A proline in a surface loop, its ring flanked by an arginine and a glutamate, marked the binding site on a putative DNA N-6-adenine-methyltransferase (Dam). The starting binder was a helical protein of 70 residues.

Target: MNVHFSSDKQTWETPQDLFDKLNDIFNFNLDACAEHDTAKVKKYFTIDDNALIQDWIGSVWCNPPYNREQIKFIEKALNESLKHKSTVVLLIPARPETKVWQNVIFKSASQICFIKGRLKFGNSKYNAPFPSALIVFGKHIDLSEFGFCVY

Starting binder: MEELLDLLLSESDDDDSKYTAKYLARLFEYYESSGKFNSPRAKKALKGYMYFLAKEDGYSDKIIRRIRRI

This is the structural model for those sequences.
């Protein structure tokens, strides 16, 4: 039971079909940025837990907030992958011209995949206008089935 | 640069496709004029991504060839 009436929330809930395919590859044990009704993994952090102060151990899914705080989650994901030898997979907008992409992602990601097409996020009637990317810290993996990969 | 944006917008009929046109033009402008790449990986990736995005979004061969020339 993961159906939630999200018409009131205006959130970017991870598409379930995308998550299922990635979970077959990564076998996630933690959803770092979840809500109780939309969590994709049994173990998860909500805003009340504050993922930024938690340990991210194992195989971690991270669909962070799509706001100015997103940079903090990207940096946290990298640090946790190094500190705990964790694999962290993030879903974020494809904005390769930005500072965090140039200074952190392109320098440190094990895999970057620009997802083909536009995702239909779980709480939306329409495809997002922006393109999305998968970022992997801590594991070299072929994601070419999902789009244009940078190795 | 302004010519590419005008060309992209000429193939854009609604707000979603106009968003894509402006997004791609911004990437192109960054690639051509900024030069603020921290690595060859980043520069190669951005060019490859612009080409990928234009093909996936169904832009004309004229636009795709223009992107390839950079």

That proline was the target's Pro96. The binder's second helix lay along its loop and reached the target's Pro129, Phe130 and Arg118, while the third crossed Phe106, Phe114, Phe148 and Val150. Each mutant was compared with the template, the best design up to that point. Every structure, and every gain, loss or lack of change described here, was computed rather than measured.

## Mutant 1: positions 26 and 41

In p.Arg26Leu + p.Arg41His, two binder arginines were replaced. Arg26, in helix 2, had only grazed the target's Glu97. Arg41, in helix 3, had rested on the target's Val150 and hydrogen-bonded to the backbone of Phe106, Ala109 and Tyr151.

Computed binding went down. Leu26 settled against Glu97, but His41 merely brushed Tyr151. Losing the backbone bonds, or the positive charge near Glu97, may have been costly; the two effects could not be separated.

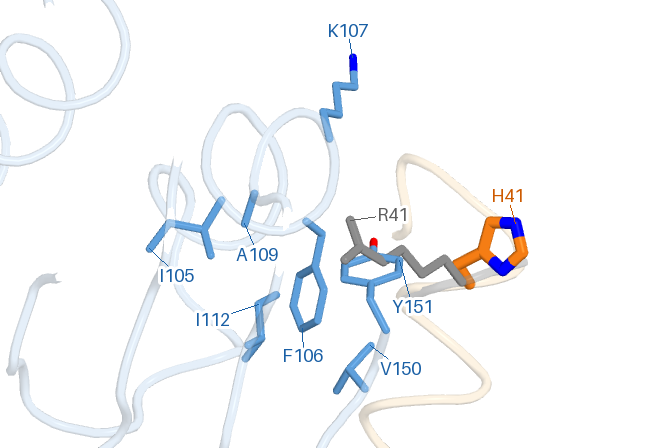
The p.Arg41His mutation near the target's Phe106, Ala109, Val150 and Tyr151, with the old side chain gray, the new one orange and target residues blue. Throughout, dashed lines are the polar contacts of just the one model drawn; the discussion ignores those that don't recur across predictions.

## Mutant 2: position 46

The mutation p.Leu46Tyr enlarged a helix 3 residue that had sat against the target's Pro96.

This mutant was predicted to bind worse. Tyr46 kept the proline contact and hydrogen-bonded to the backbone of Pro96 and Glu97. Elsewhere, the binder's Thr20 lost its bond to the target's Arg118, and its Tyr19 slid from the target's Phe130 to Pro131. The larger ring may have been accommodated at the expense of helix 2.

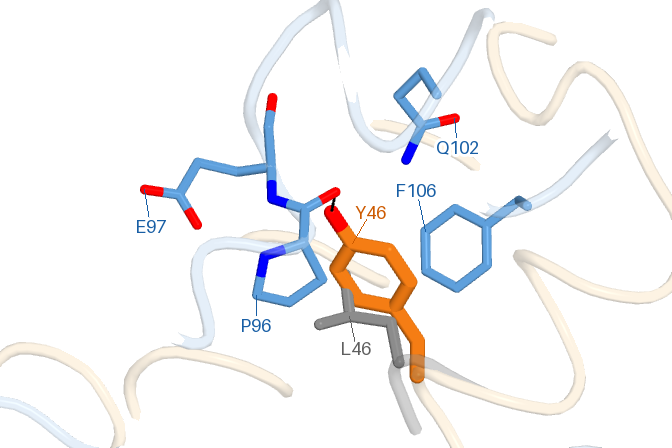
The p.Leu46Tyr mutation beside the target's Pro96, Glu97, Gln102 and Phe106.

## Mutant 3: position 42

With p.Ala42Tyr, an aromatic ring replaced a helix 3 methyl group that had touched the target's Phe106.

The change was predicted to be harmless. Tyr42 reached the target's Pro96 and Gln102 as well as Phe106, and bonded to the Pro96 backbone. However, the binder's Asn38 let go of the target's Asn103 and Lys107, so gains and losses probably cancelled. Ala42 was retained.

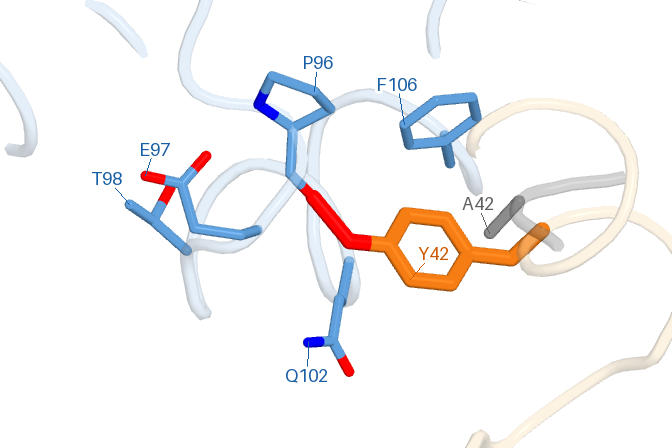
The p.Ala42Tyr mutation among the target's Pro96, Gln102 and Phe106.

## Mutant 4: position 16

The mutation p.Asp16Leu altered a helix 2 residue that had no lasting contact with the target.

Computed binding went up, and this mutant became the template. Leu16 lay against the target's Pro129. A proline ring offers a nonpolar surface that leucine can cover and a carboxylate suits poorly, so the gain probably came from extending the hydrophobic interface.

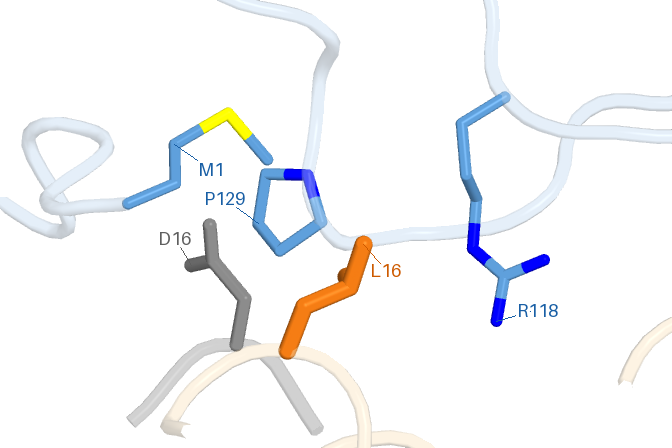
The p.Asp16Leu mutation near the target's Arg118 and Pro129.

## Mutant 5: position 46

On the template carrying Leu16, p.Leu46Tyr again replaced the leucine resting on the target's Pro96.

The mutant came out behind in the prediction. Tyr46 touched Pro96 and Glu97, this time without hydrogen bonds. An unpaired hydroxyl could have been a burden, although that would not account for mutant 2, where it was paired.

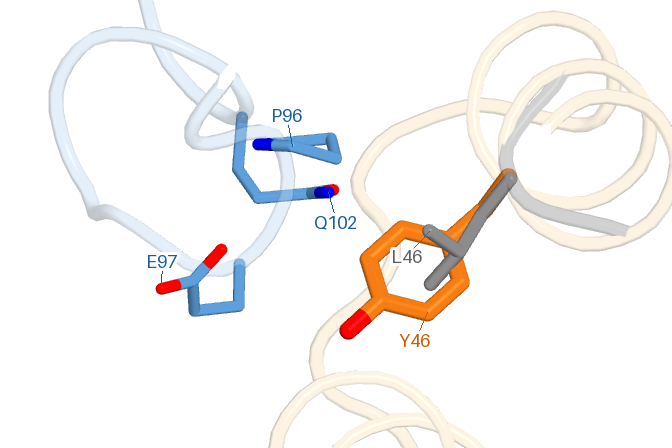
The p.Leu46Tyr mutation with the target's Pro96, Glu97 and Gln102.

## Mutant 6: position 66

In helix 4, p.Arg66Leu removed a charge from a residue with no stable target contact.

Computed binding stayed about level. Leu66 made no such contact either, as suited a position away from the interface, and the template kept its arginine.

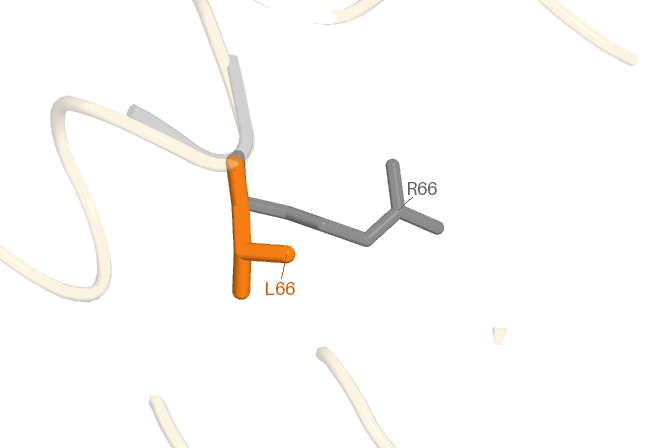
The p.Arg66Leu mutation, with no target residue near enough to be drawn.

## Mutant 7: positions 19 and 46

The pair p.Tyr19Glu + p.Leu46Tyr changed both contacting helices. Tyr19 had covered the target's Pro129 and Phe130, and Leu46 its Pro96.

Together they were predicted to be harmful. Glu19 only skimmed the target's Arg118, and the binder's Leu16 came away from Pro129. Tyr46 lay against Pro96 and Glu97 and bonded to their backbone. Uncovering the nonpolar patch was a plausible cost, but Tyr46 alone had already lowered computed binding on this template, so the glutamate's share was uncertain.

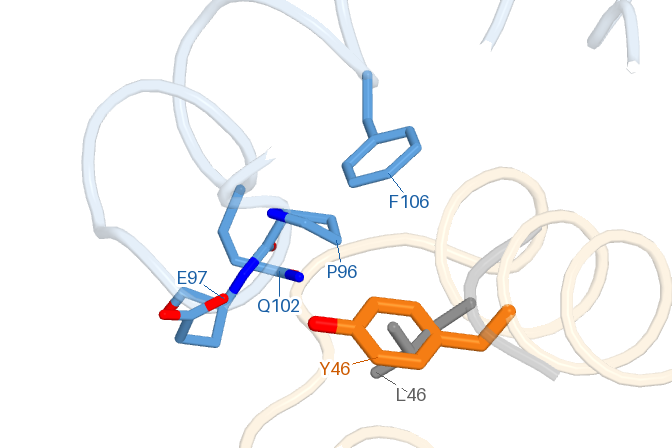
The p.Leu46Tyr half of the pair, beside the target's Pro96, Glu97, Gln102 and Phe106.

## Mutant 8: positions 41 and 57

Two charges left helix 3 in p.Arg41Ile + p.Asp57Ser. Arg41 had touched the target's Val150 and bonded to the backbone of Phe106 and Ala109, while Asp57 had formed a salt bridge with the target's Arg118.

The mutant was predicted to bind better, and both mutations were carried forward. Ile41 leaned on the target's Tyr151, and Ser57 had no persistent partner. The binder's Leu16 now also met Arg118, and its Glu56 bonded to the backbone of the target's Gly117.

Exposed polar pairs compete with water, so exchanging them for nonpolar contact may have paid off, though neither mutation could be credited alone. The arginine's backbone bonds, also lost in mutant 1, were evidently dispensable in this combination.

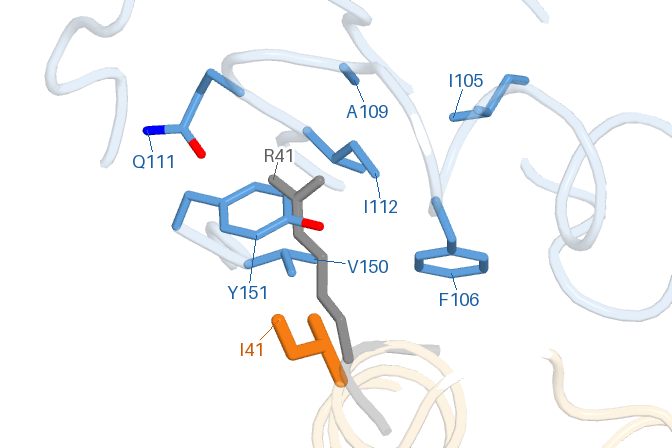
The p.Arg41Ile mutation near the target's Phe106, Ala109, Val150 and Tyr151.

## Mutant 9: position 46

With Ile41 and Ser57 in place, p.Leu46Tyr once more exchanged the leucine that touched the target's Pro96.

The prediction came out about even, and Leu46 stayed. Tyr46 contacted Pro96 and Glu97, while the binder's Ala45 lost the target's Phe106 and its Tyr49 gained Pro96. The contacts did not explain why this template was more tolerant. In no setting had the extra reach of tyrosine raised computed binding.

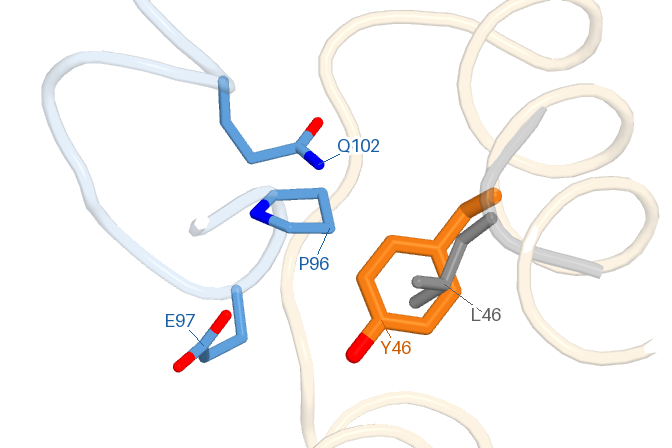
The p.Leu46Tyr mutation next to the target's Pro96, Glu97 and Gln102.

## Mutant 10: position 52

The mutation p.Phe52Gln replaced a helix 3 ring that had spanned the target's Lys116, Gly147 and Phe148.

Computed binding went down. Of those partners, Gln52 retained only Phe148. A flat ring can lie over a glycine and along the hydrocarbon stem of a lysine, and the flexible, polar glutamine probably covered that surface less well.

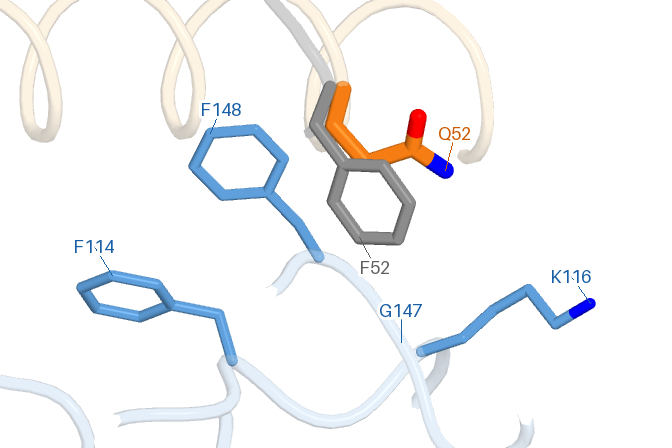
The p.Phe52Gln mutation facing the target's Phe114, Lys116, Gly147 and Phe148.

## Mutant 11: position 49

Only a hydroxyl was removed by p.Tyr49Phe, from a helix 3 residue nestled against the target's Ala94, Phe114 and Phe148.

The mutation was predicted to be harmful. Phe49 kept those neighbours and added Pro96 and Pro131, while the binder's Leu27 lost Pro96. The hydroxyl had shown no stable hydrogen bond to the target, so the contacts gave no clear explanation; it may have helped to position the ring.

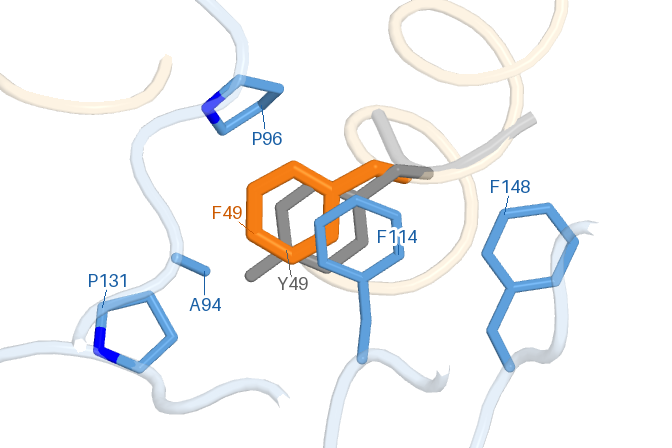
The p.Tyr49Phe mutation among the target's Ala94, Pro96, Phe114, Pro131 and Phe148.

## Mutant 12: position 43

In p.Lys43Ile, a branched nonpolar side chain replaced a helix 3 lysine that had not consistently touched the target.

The mutant came out ahead in the prediction and became the template. Ile43 also stayed clear of the target. Nearby, the binder's Lys44 gained a bond to the backbone of the target's Val150, and its Asn38 switched its side-chain bond from the target's Asn103 to Gln102. The effect was presumably indirect, perhaps a change in how helix 3 and the preceding loop were seated.

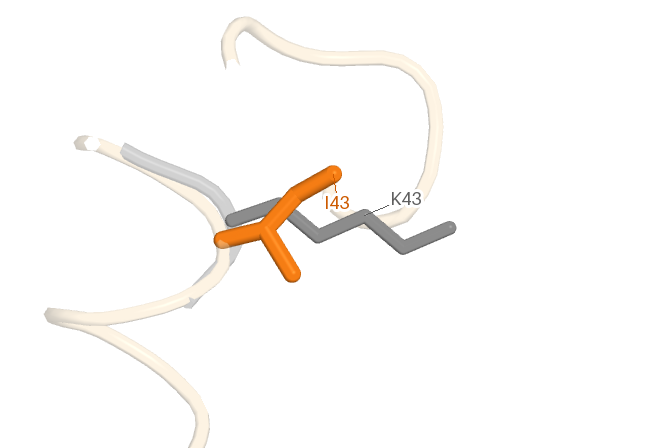
The p.Lys43Ile mutation, with no target residue close enough to be shown.

## Mutant 13: position 49

The template carrying Ile43 received p.Tyr49Phe, at a tyrosine that still touched the target's Ala94, Phe114 and Phe148.

It was again predicted to bind worse. Phe49 gained Pro96 and Pro131 but left Phe148, and the binder's Leu27 and Leu46 both lost Pro96. In both phenylalanine mutants the ring met that proline as Leu27 left it, suggesting that it disturbed the surrounding packing.

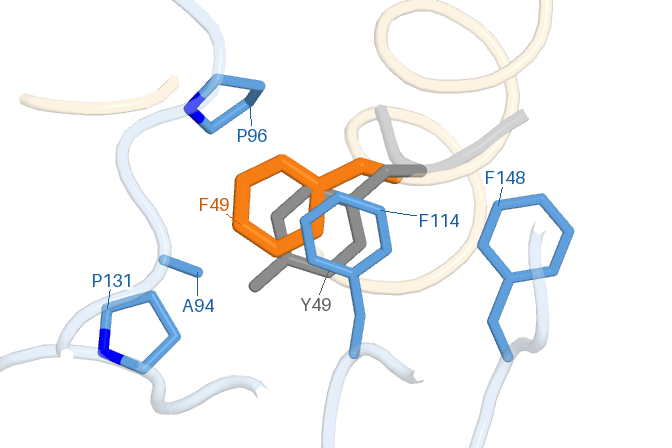
The p.Tyr49Phe mutation with the target's Ala94, Pro96, Phe114, Pro131 and Phe148.

## Mutant 14: position 52

On the same template, p.Phe52Gln removed the ring lying across the target's Lys116, Gly147 and Phe148.

The mutant came out behind in the prediction. Gln52 again held only Phe148, and no other contacts shifted, which strengthened the inference that the ring's broad coverage mattered.

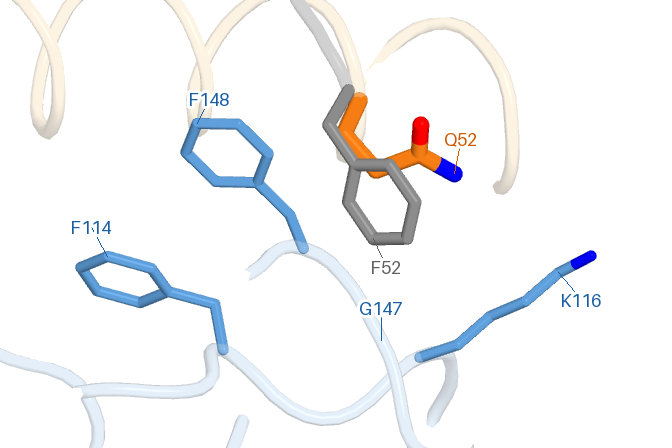
The p.Phe52Gln mutation beside the target's Phe114, Lys116, Gly147 and Phe148.

## Mutant 15: position 38

The mutation p.Asn38Asp put a charge on the loop residue before helix 3, which had hydrogen-bonded to the target's Gln102.

Computed binding went down. Asp38 found no lasting partner, and the binder's Lys44 lost its bond to the target's Val150. Aspartate resembles asparagine in shape, but its side chain cannot donate a hydrogen bond and is costlier to strip of water; either difference may have loosened the loop.

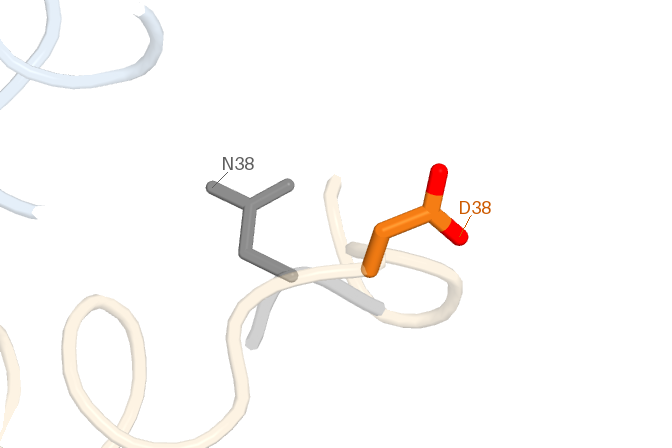
The p.Asn38Asp mutation, with the old binder overlaid on the new pose and no target residue near enough to be drawn.

## Mutant 16: position 38

With p.Asn38Thr, a shorter, branched residue replaced the asparagine bonded to the target's Gln102.

This mutant was predicted to bind worse. Thr38 lay against Gln102 and formed hydrogen bonds with it involving the backbone of each chain, yet the link from the binder's Lys44 to the target's Val150 vanished again. Since both replacements broke that link, asparagine probably supported a loop geometry that kept helix 3 in place.

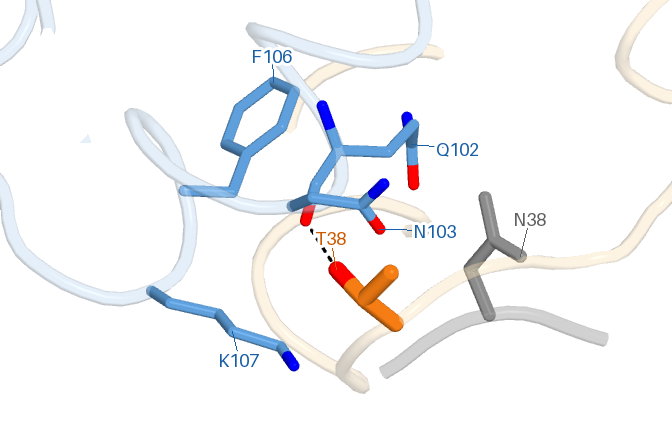
The p.Asn38Thr mutation near the target's Gln102, Asn103, Phe106 and Lys107, with the old binder overlaid on the new pose.

## What the target favored

The best design was mutant 12, carrying p.Asp16Leu + p.Arg41Ile + p.Lys43Ile + p.Asp57Ser. It was predicted to bind far better than the starting design, and its interface was modelled with confidence.

Final binder: MEELLDLLLSESDDDLSKYTAKYLARLFEYYESSGKFNSPIAIKALKGYMYFLAKESGYSDKIIRRIRRI

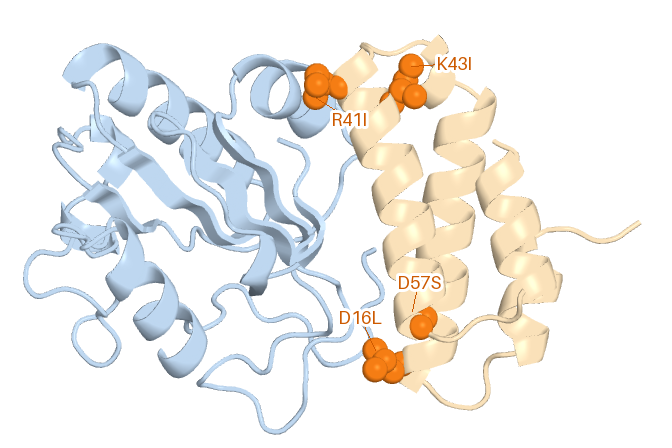
The final complex, with the target pale blue, the binder pale orange and the side chains that differ from the start as orange spheres.

The predictions favored broad nonpolar coverage: the binder's Leu16 and Tyr19 over the target's Pro129, Leu46 on Pro96, Tyr49 against Ala94, Phe114 and Phe148, and Phe52 across Lys116, Gly147 and Phe148. Alanine sufficed at binder position 42, facing the target's Phe106. Isoleucine was favored at 43, apparently indirectly, and at 41, against the target's Tyr151, when accompanied by Ser57.

Among polar residues, the predictions preferred asparagine at binder position 38, bonded to the target's Gln102. The binder's Thr20, Tyr23, Tyr30, Lys44 and Glu56 supplied further hydrogen bonds, and Arg26 paired with the target's Glu97, though none was tested alone.

The predictions argued against glutamine at binder position 52, phenylalanine at 49, aspartate or threonine at 38, and tyrosine at 46, which was neutral at best. Glu19 and the pairing of Leu26 with His41 appeared only in mutants predicted to bind worse. Overall, they favored covering exposed nonpolar surface without displacing neighbouring side chains, rather than simply adding bulk or hydrogen bonds.